User: What is the target, and where does the nanobody sit on it?

Target: MKKTILVFVLLGNLFVSHAQANKKDVKNLLEVSGVTSKYELIVDQFSDQLPKESQANFKKDVQIYIDKLINKEVEQYAAAFSQDEILKLIEFYKSPLGIKLLQKTSEIDNTLEQEIDNNQAELQSVIMKYFM

Starting nanobody: QVQLQESGGGLVQAGGSLRLSCAASGNSFSLALMGWYRQAPGKEREFVAAIFDSGITGYADSVKGRFTISRDNAKNTVYLQMNSLKPEDTAVYYCASLLSGYWGQGTQVTVSS

Predicted starting complex, target first:
């Protein structure tokens, strides 16, 4: 009887300690890890294809949907990671190595995007040869 | 297209202070992560500090506690407050748009002993 009560108390404490991570800190993690800058890149790329007079309204309208997507990601991260894990990840991404990772990944992604564009026309040409 | 213009460099005695400024223009992506790098003669360019749109900052260990990076998003301007300067801080300091790979022309900082 006394041992059963002790186990019940330990399980209760373990259940409480798995509380959802702070949403403001999760938002900070999404910034320092490059998630939000990726959305900004996509929005800027589409906006640049529009007449200048339409760009501000386009960005405003799209931002509503981007904010909904970010809020969904915040909820998922807050459920998937503990508060302590979120804070440790933020400290990594703020460090010189974390900043270098983000910088170098951005350079690599840009280089690979150009390579994909160059090869996509070649791939499309190969595909057309077999479907003619 | 990113344009970066540094200012505020000069000659200062050891223990002194300088404040560098970087006037920037660009899109939201290119301005999302701004930073300062430096290059001393005969050395590779090295990271000094970086700042995100939200004001979250990161520093190299060699400058932590002495240098402060900040930004004014309304003016698109990034600052580096350099305190307790040492002769080994002597270098050309470059403003950078880290995600787009753009660099300013640099500003000379010389710390005499």
């Amino acid at each position: 009887m006394k041992k059963t009560i002790l186990v019940f108390v330990l399980l209760g404490n373990l259940f409480v300690s798995h509380a959802q991570a702070n949403k403001k800190d999760v938002k900070n993690l999404l910034e320092v890890s490059g998630v939000t800058s990726k959305y900004e890149l996509i929005v800027d790329q589409f906006s640049d294809q529009l007449p200048k007079e339409s760009q501000a309204n386009f960005k405003k309208d799209v931002q509503i949907y981007i904010d909904k997507l970010i809020n969904k990601e915040v909820e998922q991260y807050a459920a998937a990671f503990s508060q302590d894990e979120i804070l440790k990840l933020i400290e990594f991404y703020k460090s010189p190595l974390g900043i270098k990772l983000l910088q170098k990944t951005s350079e690599i992604d840009n280089t690979l995007e150009q390579e994909i564009d160059n090869n996509q026309a070649e791939l499309q040409s190969v595909i057309m040869k077999y479907f003619m | 297209q990113v344009q970066l213009q540094e200012s505020g460099g000069g000659l200062v005695q050891a223990g002194g202070s300088l404040r560098l400024s970087c006037a920037a223009s660009g899109n939201s992506f290119s301005l999302a992560l701004m930073g300062w790098y430096r290059q001393a003669p005969g050395k590779e360019r090295e990271f000094v500090a970086a700042i995100f749109d939200s004001g979250i900052t990161g520093y190299a260990d060699s400058v932590k506690g002495r240098f402060t990076i900040s930004r004014d998003n309304a003016k698109n301007t990034v600052y580096l407050q350099m305190n307790s300067l040492k002769p080994e801080d002597t270098a050309v300091y470059y403003c950078a748009s880290l995600l787009s790979g753009y660099w300013g022309q640099g500003t000379q900082v010389t710390v005499s002993s």

Expert: It is a DUF2059 domain-containing protein from Flavobacteriaceae, possibly just one domain of it. The site is helical, with acidic E31, E40 and D44 alongside hydrophobic V32, L41, I99 and L102. The structures and effects on binding here are all computed, not measured. Numbering runs sequentially along each chain, without an antibody scheme. Each mutant is compared with the parent, the best design so far.

User: What do L33M in CDR1 and F52E in CDR2 do together?

Expert: The mutant ranks far lower, with no reliable pose. Binder L33 only grazes target I99 and L102, while F52 packs against target E31, V32 and L102. Glutamate plausibly fits badly beside E31 and these greasy residues, though the substitutions aren't separated.

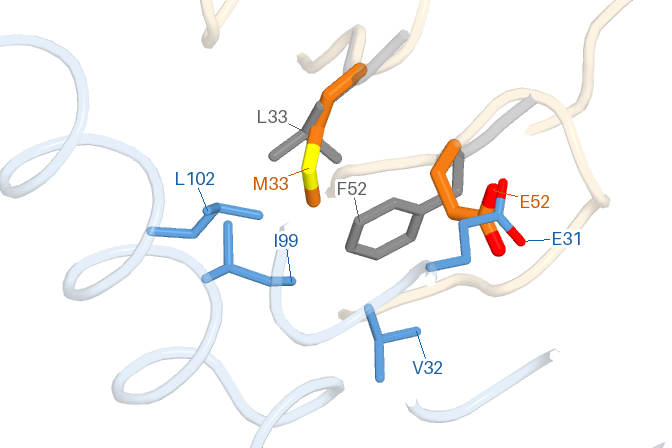
F52E and L33M overlaid on the parent's pose near target E31, V32, I99 and L102, with old side chains gray, new ones orange and target residues blue. Only one of the repeated predictions is pictured each time, with dashes for its possible hydrogen bonds; the discussion ignores those that don't recur across predictions.

User: And A50I, in CDR2?

Expert: It scores far below the parent and cannot be placed confidently. Binder A50 rests against target I99, probably leaving too little room for a branched side chain.

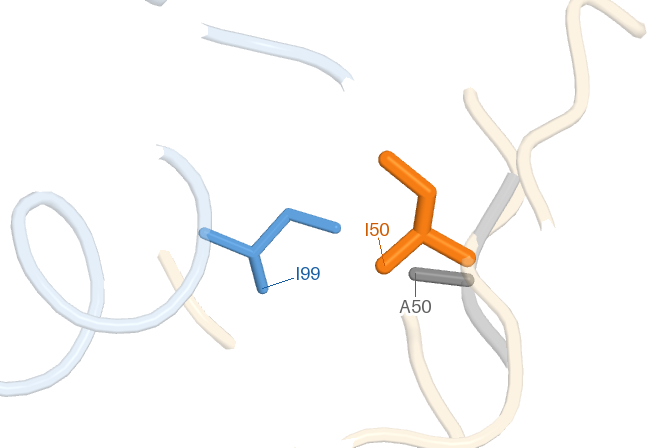
A50I beside target I99.

User: What about I56F in CDR2 with L99F in CDR3?

Expert: This pair ranks much lower, and its pose is uncertain. Binder I56 nestles against target N28, V32 and K94; binder L99 contacts target L102 and hydrogen-bonds through its backbone to S106. Either ring might crowd its site.

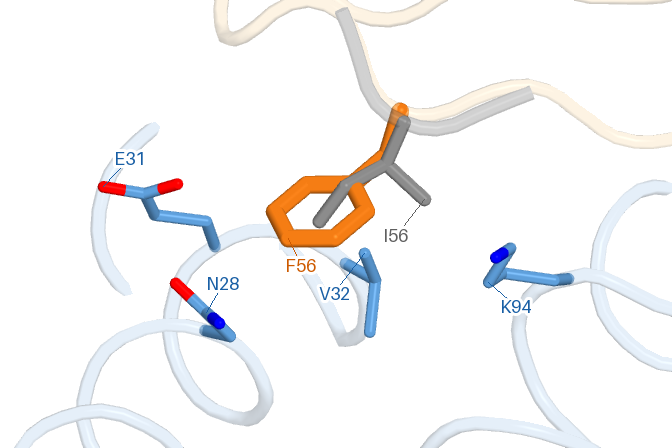
I56F with target N28, E31, V32 and K94.

User: How does F29L in CDR1 fare with I56L?

Expert: Far below the parent, with no dependable pose. Binder F29 lies against target S37, E40 and L41, its backbone bonding to D44. Both substitutions stay hydrophobic, suggesting that shape matters at one or both positions.

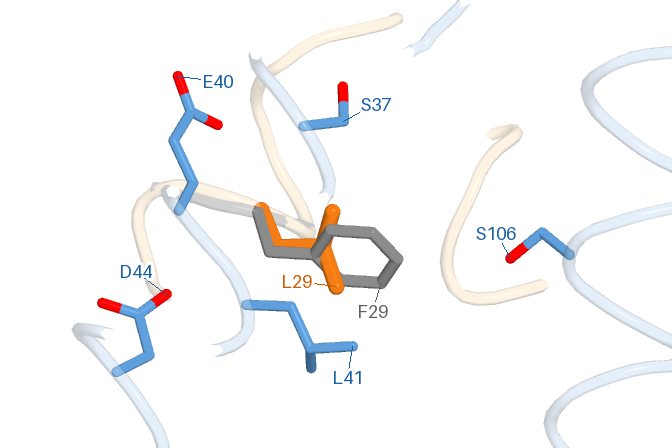
F29L with target S37, E40, L41, D44 and S106.

User: And F29M with L98M in CDR3?

Expert: The mutant ranks lower. Binder M29 keeps target E40, L41 and the D44 bond but loses S37. M98 packs against target I99, where leucine only brushed I99 and Q103. Losing the broad ring may outweigh that gain.

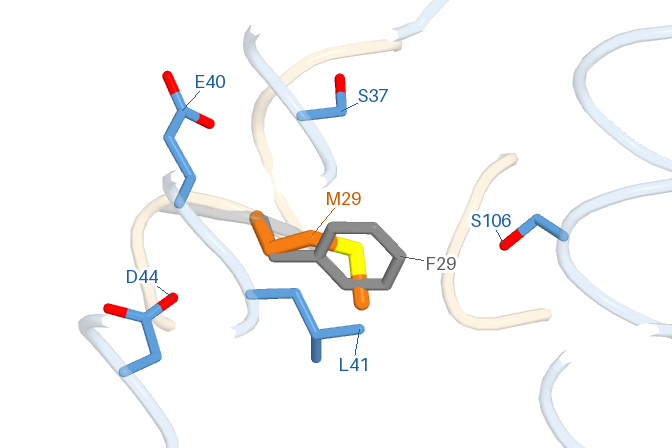
F29M with target S37, E40, L41, D44 and S106.

User: What does L98A do alone?

Expert: It scores far below the parent, without a trustworthy pose. Leucine's light touch on target I99 and Q103 doesn't explain so large a drop; its bulk may support the binder's loop.

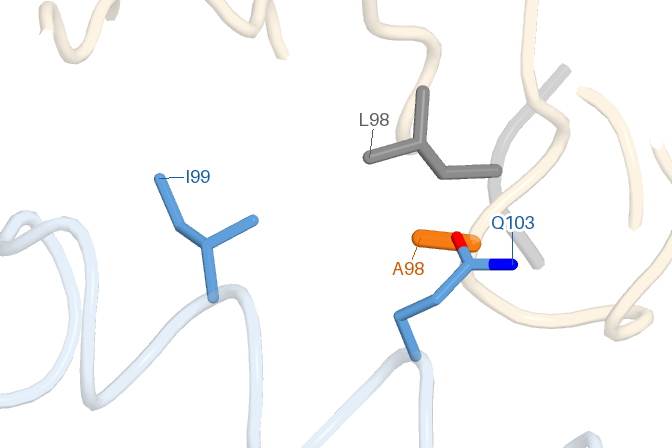
L98A near target I99 and Q103.

User: How about F52R and T57D, both in CDR2?

Expert: Together they rank lower. Binder R52 hydrogen-bonds to the backbone of target V32 and Y93 and still packs on V32, but loses E31 and L102. Binder position 57 skims target K94 either way. Binder D53 and S54 lose their backbone bonds to target E31, and S28 leaves target E40, so the new bonds apparently don't compensate.

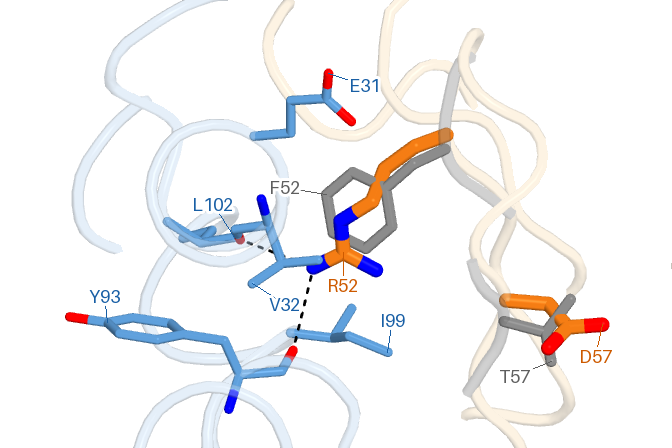
F52R and T57D with target E31, V32, Y93, I99 and L102.

User: And F52V by itself?

Expert: It ranks far lower, and no convincing pose emerges. Valine is hydrophobic but probably too short to span target E31, V32 and L102 as the ring does.

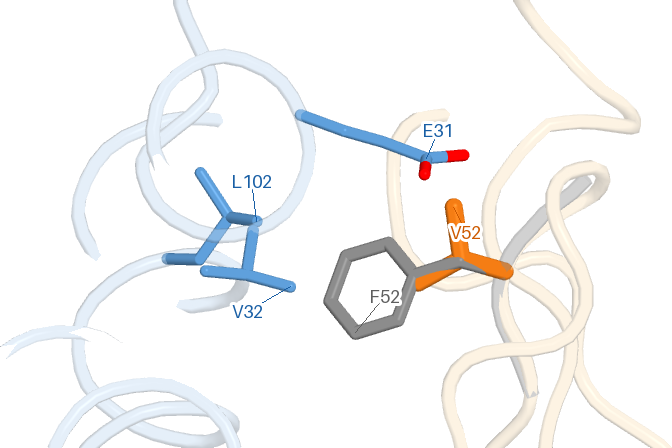
F52V overlaid on the parent's pose near target E31, V32 and L102.

User: What about A50L with F52Y?

Expert: The pair scores far below the parent, its placement unresolved. As with A50I, a larger residue may crowd target I99. Tyrosine adds a hydroxyl to the ring facing target V32 and L102, but can't be judged separately.

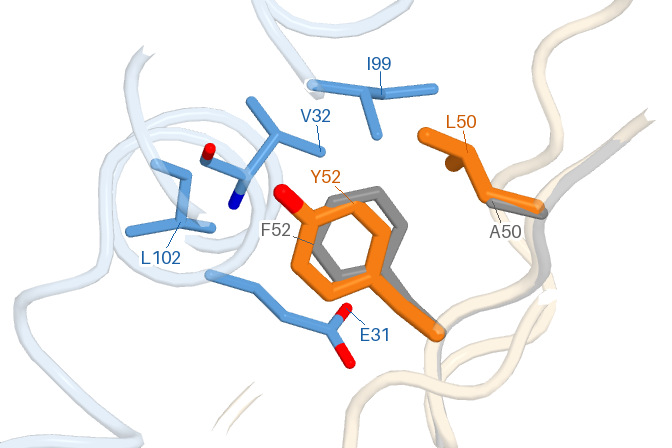
F52Y and A50L overlaid on the parent's pose near target E31, V32, I99 and L102.

User: And S54R in CDR2 with I56F?

Expert: This mutant ranks much lower, lacking a credible pose. Binder S54 bonds to target E31 through both backbone and side chain, an arrangement arginine may not reproduce despite its complementary charge. I56F, facing target V32, could also be responsible.

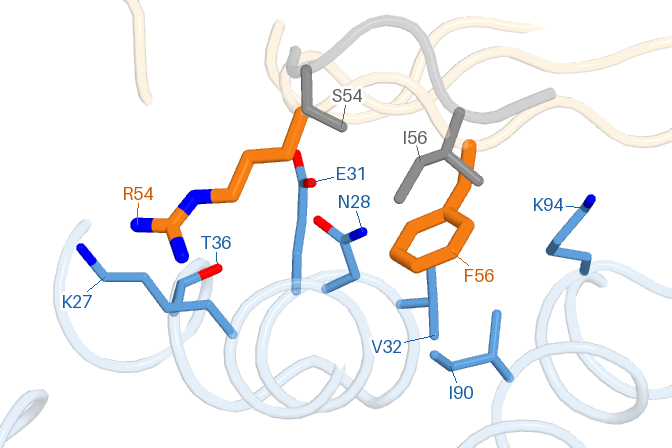
I56F and S54R overlaid on the parent's pose near target N28, E31, V32 and K94.

User: What do L98I and G101N do in CDR3?

Expert: They rank higher, and this mutant becomes the parent. Binder I98 packs against target I99 and Q103, which leucine only grazed. N101 hydrogen-bonds to target Q103 and touches E107, where glycine had no steady contact. Binder L33 and F52 also settle against target I99, although framework Y37 loses its bond to target Q103. Closer packing, the added polar side chain or both could explain the gain.

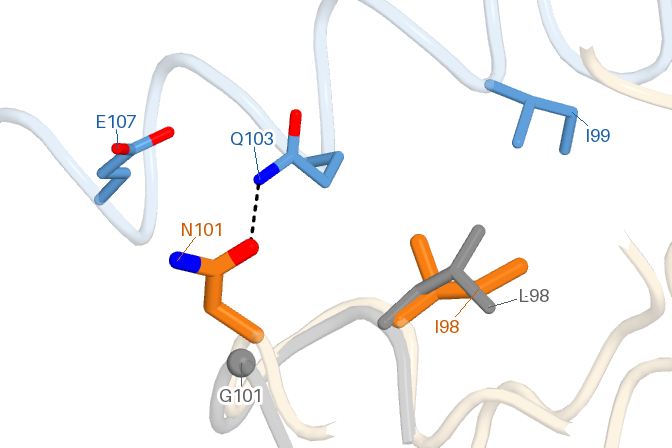
L98I and G101N with target I99, Q103 and E107.

User: And F52W on that parent?

Expert: It scores above the parent and is carried forward. Tryptophan keeps target E31, V32 and I99 and trades L102 for K94; its broader ring probably covers this patch better. Binder L33 loses its packing on target I99, while D53 loses both its backbone bond to target E31 and its unfavorable closeness to E40.

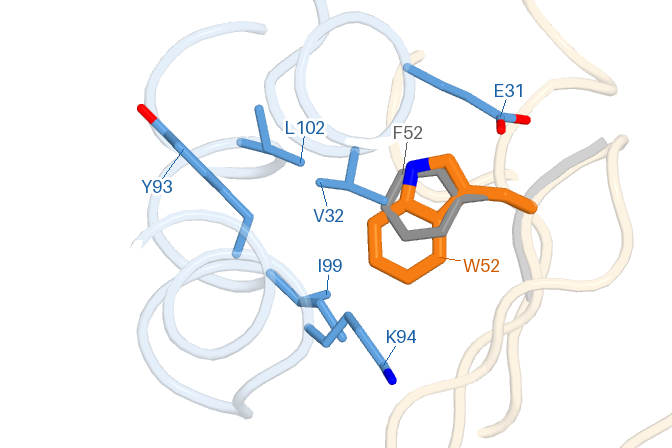
F52W with target E31, V32, Y93, K94, I99 and L102.

User: How does F29M fare with A32Q, also in CDR1?

Expert: The mutant ranks lower. Binder M29 keeps target L41 and D44 but again loses S37. Q32 bonds to target S37 and packs against it and E40, whereas alanine hardly reached S37. Elsewhere, binder N101 gains a bond to target S106, binder W103 replaces it in packing on target Q103, and binder L99 leaves target L102. Both F29M mutants fall behind, suggesting the ring matters, though neither isolates it.

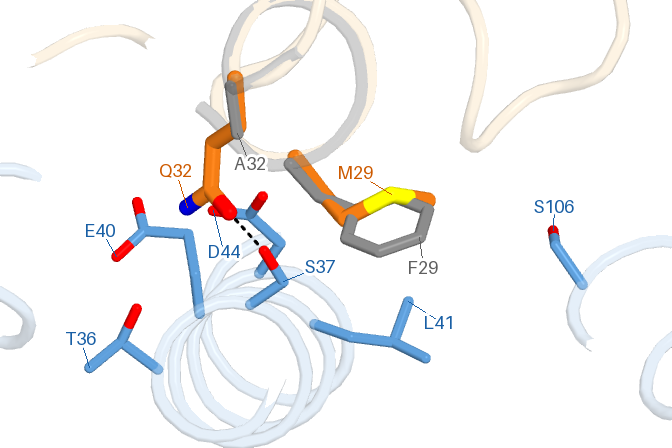
F29M and A32Q with target S37, E40, L41 and D44.

User: What about S28T in CDR1?

Expert: It ranks about level, so the parent stays. Both residues pack against target E40. Threonine also shows a backbone bond to target D44, but serine makes that in the starting design, so the extra methyl seems to add little.

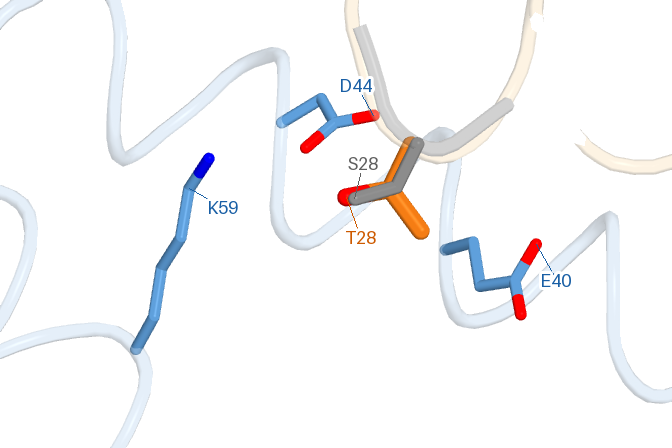
S28T with target E40, D44 and K59.

User: And D53R in CDR2 with N101T?

Expert: This pair scores above the parent and replaces it. Binder D53 barely reached target E31, whereas R53 forms a salt bridge with target E40. T101 retains the hydrogen bond to target Q103 but loses the packing there. Matching the acidic surface is the likelier cause, though neither substitution appears alone.

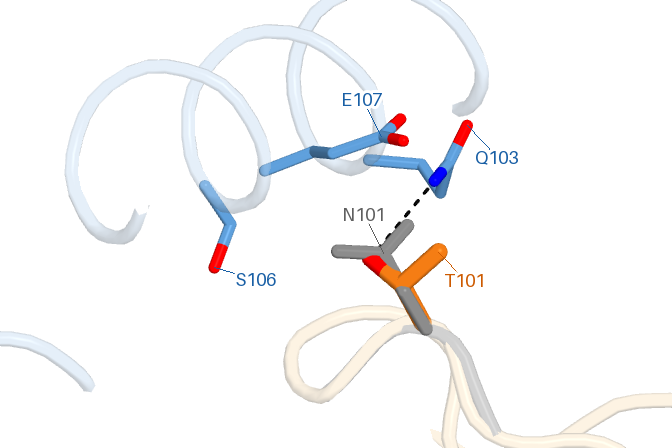
N101T with target Q103, S106 and E107.

User: What does A32H do?

Expert: It scores about the same, and the parent is kept. Binder A32 only brushes target S37 and E40; histidine bonds to target E31 and E40 and packs against both, plus T36 and S37. The contacts don't explain why this brings no gain.

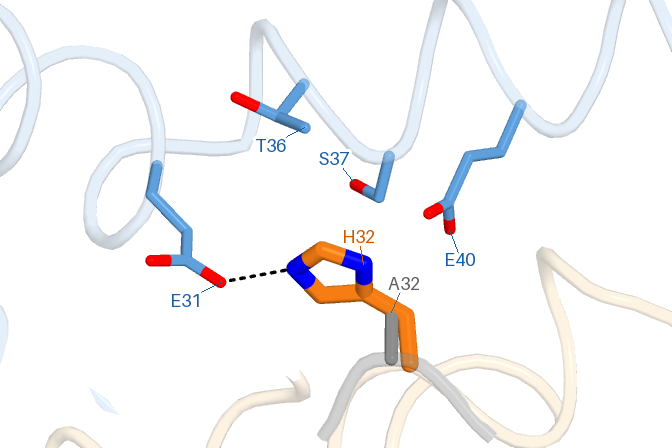
A32H with target E31, T36, S37 and E40.

User: Which design comes out best?

Expert: The one carrying F52W, D53R, L98I and G101T. It ranks far higher than the start, with a confidently predicted interface.

Its sequence: QVQLQESGGGLVQAGGSLRLSCAASGNSFSLALMGWYRQAPGKEREFVAAIWRSGITGYADSVKGRFTISRDNAKNTVYLQMNSLKPEDTAVYYCASILSTYWGQGTQVTVSS

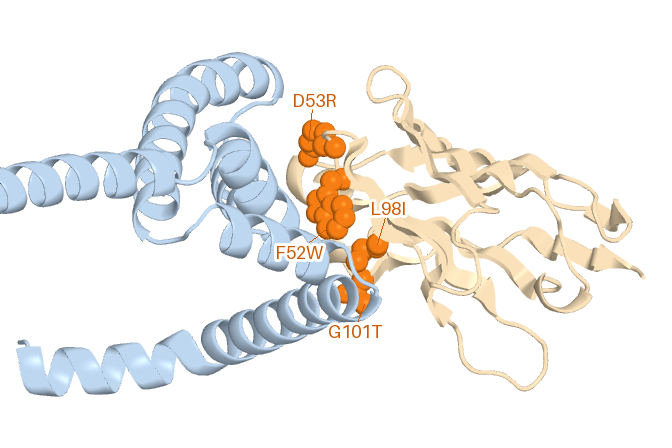
The final complex, target pale blue and binder pale orange, with side chains that differ from the start as orange spheres.

User: So what does this target want from a binder?

Expert: The predictions favor a large aromatic at binder position 52, preferably tryptophan, over target V32 and I99, and phenylalanine at 29 against target S37 and L41. Around these, they favor small A50 and framework F47 against target I99, I56 against target V32, and bulky aliphatic residues at 98 and 99 against target I99 and L102.

Polar contacts complete the modelled interface: the CDR1 backbone to target D44, binder S54 to target E31, binder R53 to target E40, and a small polar residue at 101 to target Q103. The support for positions 53 and 101 comes from paired substitutions.

The predictions disfavor enlarging binder position 50 or shrinking 52 or 98. Less certainly, they argue against charge at 52 and against replacing F29 or I56. Extra contacts alone, as at binder position 32, need not improve predicted binding.